The target is a DoxX-like family protein from Macrococcus canis.

Target sequence: MIIQTECGPLFKDDVSNDELKAIKIVKTIEGDVIMLNYLNNLYIAKQMFEAGKGKLQEDENLVQMFEEFGYSKEFMKLIGGVETTGAALLALSLFNKKFNQAGALLVGGVMVGAIYSHLKAGQGYEATKNARNILALNTTSFLASLKDDK

Starting minibinder sequence: DAEREARRRELARRFREWKARNGLDAAAVSPEDLEMLKELSIINQSQAFGGGPIHDRPEAGEVLRVYRAAARRRQ

Backbone model:
Amino acid sequence: MIIQTECGPLFKDDVSNDELKAIKIVKTIEGDVIMLNYLNNLYIAKQMFEAGKGKLQEDENLVQMFEEFGYSKEFMKLIGGVETTGAALLALSLFNKKFNQAGALLVGGVMVGAIYSHLKAGQGYEATKNARNILALNTTSFLASLKDDK
Amino acid sequence: DAEREARRRELARRFREWKARNGLDAAAVSPEDLEMLKELSIINQSQAFGGGPIHDRPEAGEVLRVYRAAARRRQ
């Protein structure tokens, strides 16, 4: 039975030169994937922060649009708070992947709610395109944040 | 996304020209203008939940109000 050891053997490596090159390539690719995911998170965070800021500031256009959906100004501000919180968590996701998970859950919930609201208002499937696009990027981020738990 | 933003900018330009000629008078809305207003209002509303920068839509409320008023006048 081959026994793996952390102790340094006298002169025999446990890994060949080709295996060492493959490990280096995999680690470089993993680093690139992590950074690409974080850039994706920053994009989502930017979109959510801009949307949430306007809602928290009671932007007149947004108030009128939420009234068209049948939603109160108070509900709009709640959504703005959720969007802003989700944005902050995604922006901090490089420090802790649980921030990625929590931010993605908040953003995902708002995007699903947005899709439902557009369809309920009778605006058609095309009106949901922006929410669907953000939801897709956000789902990729959430799934990536679950990777490497074990 | 670039295509949709280009379409929105074109429709916003047409709305500004229409507004310059007519003010916000819903009675002056032609059938062609009504379709423009409808499309523009839907695009603007699709971004209300965070689909794009709201600061690019300073007249979105005016578009919605004129569209609703013009639509009520016709049906």

All structures and binding outcomes here are a model's predictions, not measurements.

Round 1 combines Q45K in the binder's second helix with G61V and L64K in its third, and computed binding goes down sharply. Originally Q45 rests on target M65 and hydrogen-bonds to target Q123, the G61 backbone bonds to target N61, and L64 lies across target Q64, M65 and E68. The variant cannot be placed reliably. Two new charges near a methionine could be responsible, as could the added bulk at 61.

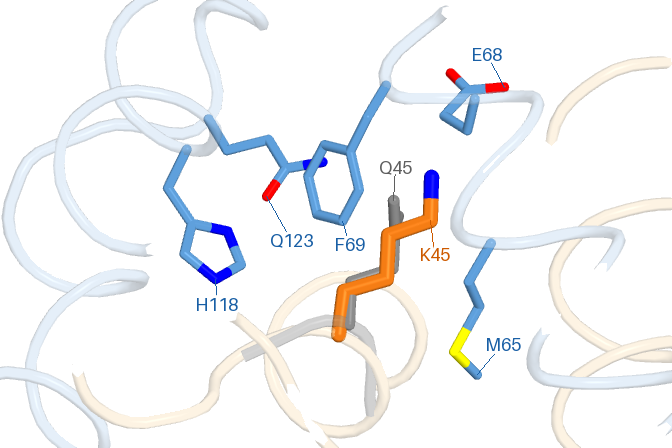
Q45K laid onto the earlier pose, with the old side chain gray, the new one orange, and target M65, E68, F69, H118 and Q123 blue. Each close-up shows one of several predicted models, with close polar atoms joined by dashes; a bond that most other predictions lack is treated as absent in the text.

Round 2 makes R68T in the third helix, and the variant ranks worse than the start. The arginine packs against target E68 and forms a salt bridge with it. Threonine is short and neutral, so losing that pairing is the likely cost, though there is no dependable pose to confirm it.

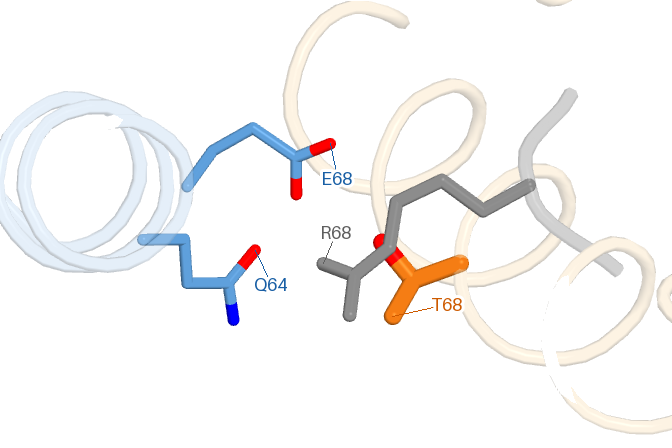
R68T beside target Q64 and E68.

In round 3, F49L, in the loop after the second helix, weakens predicted binding. F49 sits in a largely hydrophobic pocket made of target F66, F69, Y71, I79, A114 and S117. Leucine's placement is uncertain, but it presumably fills this aromatic-lined space less well than a ring does.

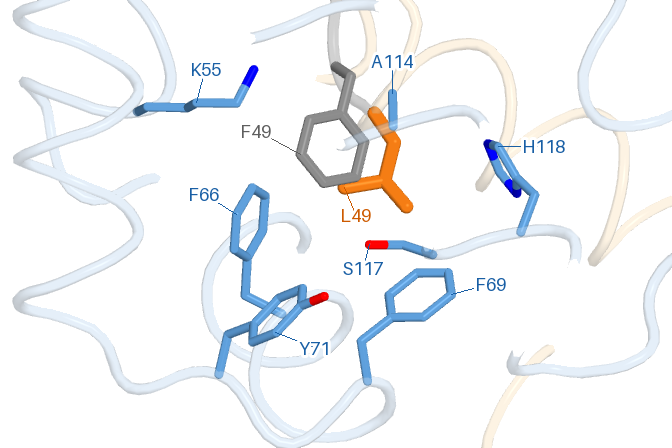
F49L among target F66, F69, Y71, A114 and S117.

Round 4 brings together D1E at the N-terminus, F49H and L64Q, and underperforms badly in silico. D1 has no lasting contact, while the other mutations put polar groups where the binder meets the target's pocket and M65. Lost hydrophobic packing is plausible, but no clear pose emerges and the three effects cannot be separated.

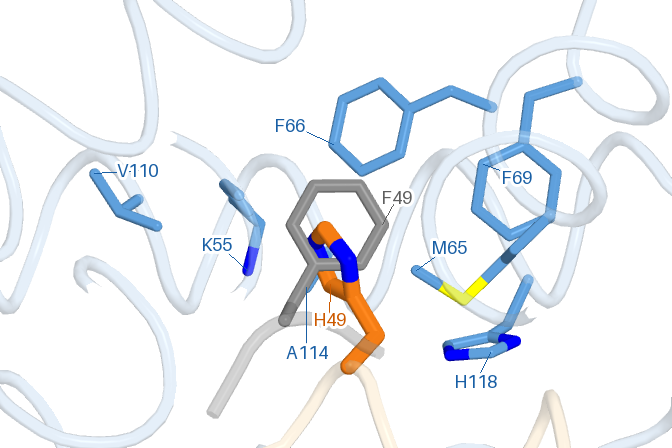
F49H with target M65, F66, F69, A114 and H118.

Round 5 tries F49V with R65K and R68F, and ranks far worse. The mutations remove the ring from the pocket, the arginine that hydrogen-bonds to target Q64, and the salt bridge to target E68. Any of these could contribute, and the model finds no convincing arrangement for the complex.

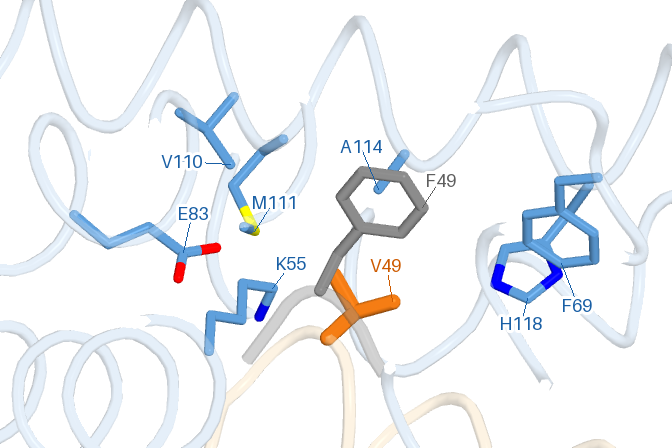
F49V near target F69, V110, M111 and A114.

Round 6, F49Y alone, is computed to be unfavorable. Tyrosine keeps the ring that packs among the target's aromatics and adds only a hydroxyl. The pose becomes uncertain, and I suspect the pocket lacks either room or a hydrogen-bond partner for that group.

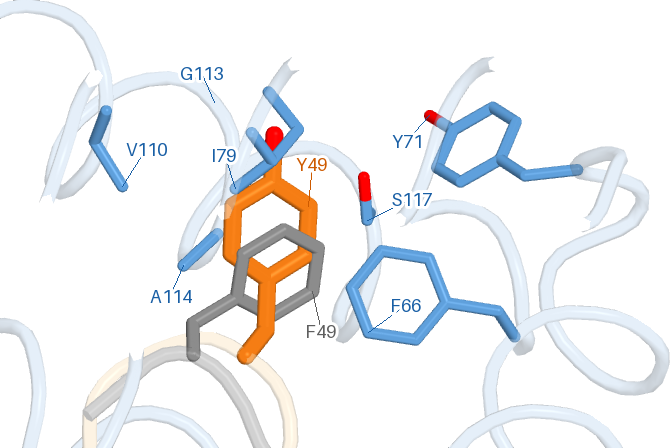
F49Y with target F66, Y71, I79, G113 and S117.

Round 7 introduces R74L near the end of the third helix, and computed binding goes up. Neither arginine nor leucine makes steady contact with the target, so the contacts do not explain the gain. This variant replaces the start as the working design.

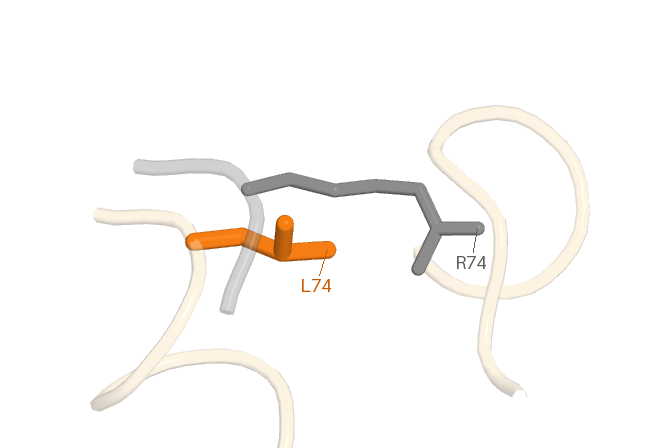
R74L, with no target residue near enough to draw.

Round 8 adds E35A and S41R in the second helix and R57T in the third, and predicted binding is much stronger. Position 35 has no regular partner before or after. S41 has none either, but R41 reaches target E68 to form a salt bridge. Where R57 only grazes target N61 in the working design, the compact threonine settles against target N61 and L62.

Elsewhere, F49 regains its starting contact with target I79 and adds a backbone hydrogen bond to target H118, and R65 bonds to target N61. In exchange, binder A48 and I54 lose their packing on target M65 and L62, and G61 loses its backbone bond. The new salt bridge and the closer fit at 57 are both attractive explanations, but neither is tested alone. All three mutations join the working design.

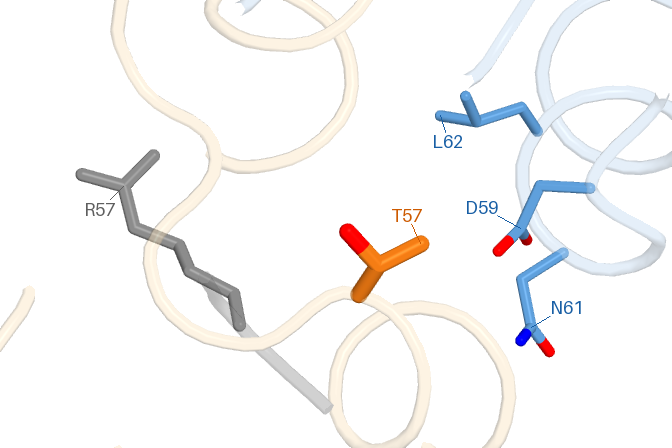
R57T beside target D59, N61 and L62, with the old binder laid onto the new pose.

Round 9 makes R4F in the first helix along with Q45L and F49M, and ranks far below the new working design. R4 had been hydrogen-bonding to the backbone of target E126, and Q45 to target Q123 while lying against target M65, E68 and F69. Neither replacement side chain can make those bonds, and methionine takes the ring out of the pocket. With no trustworthy pose, each remains a possible cause.

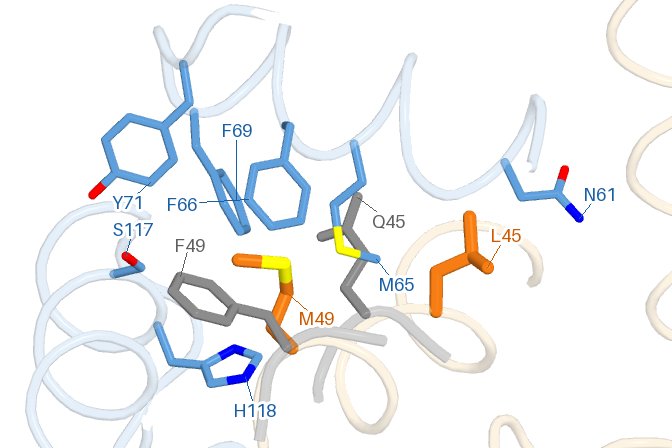
F49M and Q45L with target M65, F66, F69, Y71 and H118.

In round 10, I42V, I54F and T57G together leave computed binding essentially unchanged. Valine leans on target Q123 as isoleucine does. In the loop, I54 hardly reaches target L62, whereas F54 covers target N61, L62 and M65. G57 trades threonine's packing for a backbone bond to target N61. Binder Q45 and S46 gain bonds to the target backbone, while R4 and R65 each lose a hydrogen bond. Gains and losses may simply cancel, and the mutations are not kept.

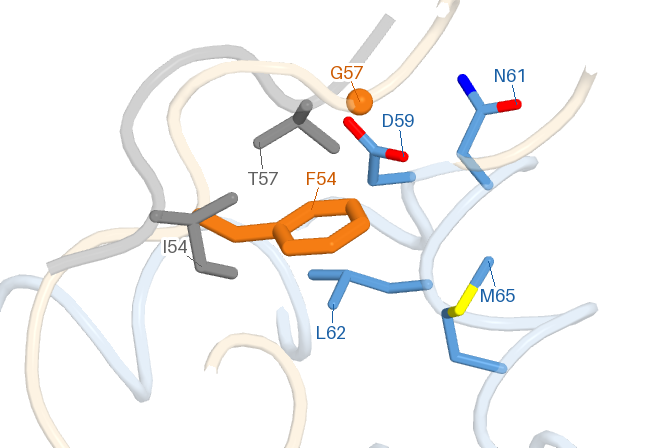
I54F and T57G against target D59, N61, L62 and M65.

Round 11 tests I42Q in the second helix, and predicted binding is much weaker. Isoleucine packs against target Q123, and with glutamine the binder has no well-defined placement. Since valine is tolerated in the preceding combination, this position seems to prefer a branched, nonpolar side chain, even though its partner is polar.

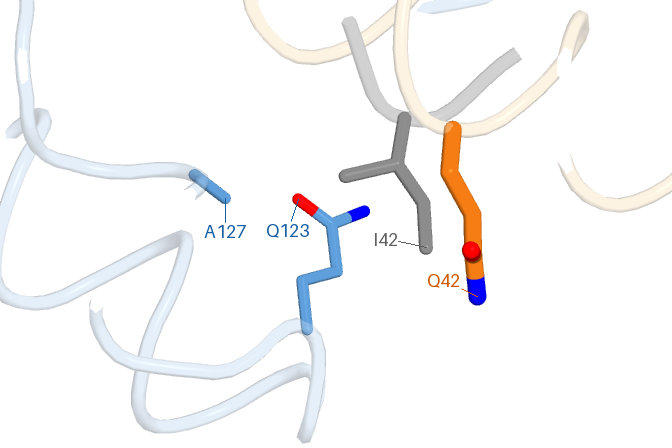
I42Q next to target Q123 and A127.

Round 12 combines Q45F, S46A and I54V, and is computed to be strongly unfavorable. F45 finds target M65, F66, F69 and Y71, but gives up the hydrogen bond to target Q123. A46 leaves target A127 and merely brushes S117 and H118, and V54 loses even the faint touch on target L62. The pose shifts, R4 loses its bond, and F49 comes away from target F69 and I79. The second ring may be competing with F49 for the same pocket.

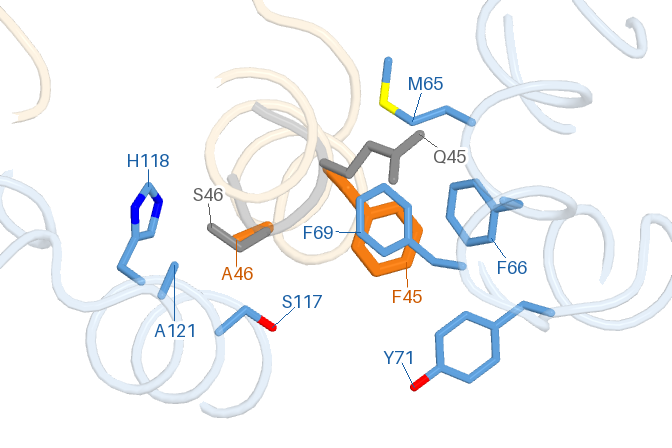
Q45F and S46A with target M65, F66, F69, Y71, S117 and H118, the old binder laid onto the new pose.

With F49N in round 13, computed binding falls steeply. The variant has no reliable pose, but a small polar amide is a poor chemical substitute for a ring among target F66, F69 and Y71. Alongside leucine and tyrosine, it suggests that the pocket selects for both shape and nonpolar character.

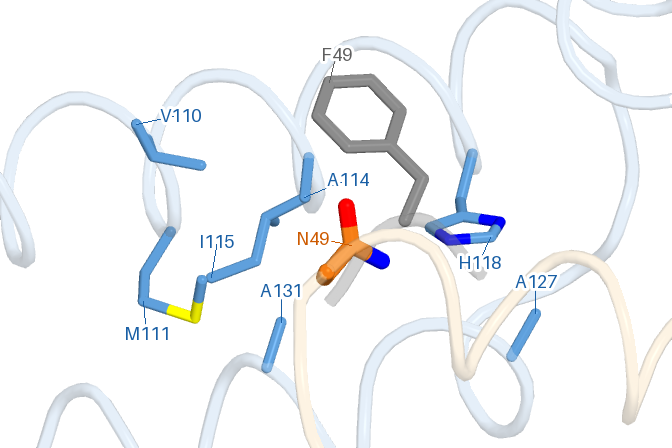
F49N laid onto the earlier pose, near target V110, M111, A114 and H118.

Round 14 takes G61V by itself, and it ranks far worse. Glycine lies just within reach of target N61 and M65, so its value is probably the room it leaves for the two helices to approach. Valine would crowd that gap, although the model settles on no pose that shows it. This mutation may also account for part of the loss in round 1.

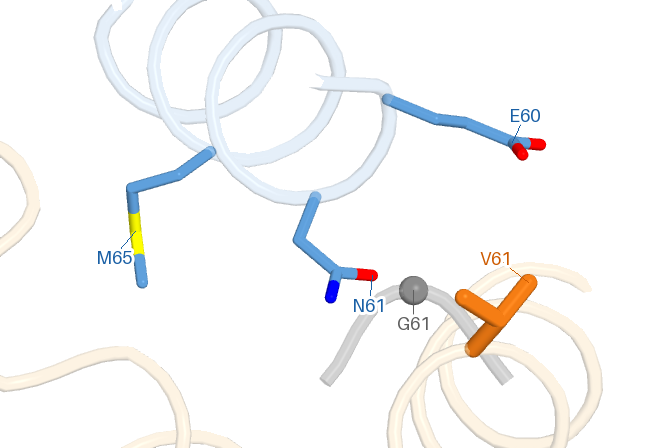
G61V facing target E60, N61 and M65.

Round 15 makes R4N, I42T and R68F, and underperforms in silico by a wide margin. In the working design, R68 bridges to target E67 and E68 and bonds to the backbone of target Q64, none of which a phenyl ring can do. Asparagine may be too short to reach target E126, and threonine adds polarity against target Q123. The variant's placement is unresolved, as is each mutation's share of the loss.

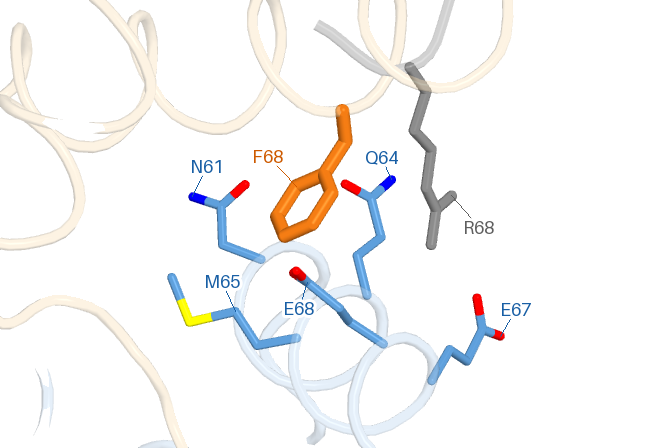
R68F with target Q64, M65, E67 and E68.

Round 16 isolates D1E, and predicted binding weakens greatly. Both acids only skim target K129 and N133. Further off, R4 loses its bond to target E126, T57 leaves target L62, and S46 swaps packing on target A127 for a hydrogen bond, while Q45 and A48 gain contacts with target M65. These mixed changes do not readily explain so large a drop.

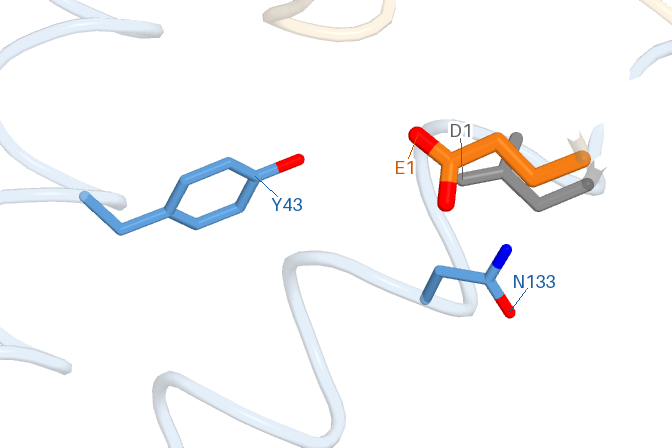
D1E near target Y43 and N133.

Round 17 places S46D in the second helix, and the result ranks far worse. Serine fits against target A127. Aspartate is larger and costly to strip of water, which may make it unsuitable for that close contact, though no firm pose is available to check.

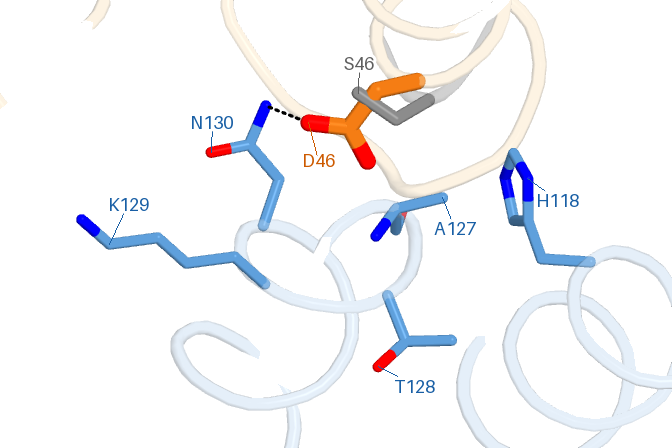
S46D with target H118, A127, K129 and N130.

The best design overall is the one from round 8, which carries E35A, S41R, R57T and R74L. It ranks far better than the start, and its interface is predicted with confidence.

Final sequence: DAEREARRRELARRFREWKARNGLDAAAVSPEDLAMLKELRIINQSQAFGGGPIHDTPEAGEVLRVYRAAARRLQ

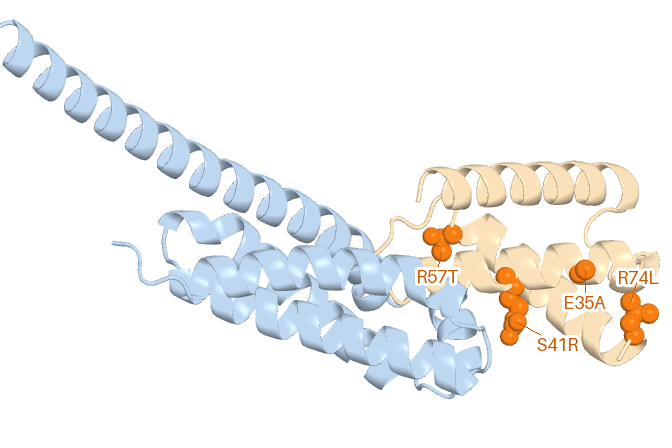
The final complex, with the target pale blue, the binder pale orange, and the side chains changed by E35A, S41R, R57T and R74L as orange spheres.

Against this target, the predictions favor a phenylalanine at binder position 49, seated in the pocket around target F66, F69 and Y71. Around it, they favor Q45 for both packing and hydrogen bonding, a branched nonpolar residue at 42, a small neutral one at 46, and glycine at 61. The target's acidic E67 and E68 are best met by arginine at 68, with R41 also pairing with E68. Binder T57, L64 and R65 cover the target helix from N61 to E68, and R4 reaches the backbone of target E126, though the evidence for these four and for R41 comes only from combined mutations.

The predictions disfavor replacing the ring at 49 or adding a hydroxyl to it, adding bulk at 61, putting a polar residue at 42 or an acid at 46, and removing the charge at 68. They also prefer leucine to arginine at 74 and aspartate to glutamate at 1, for reasons the contacts leave open.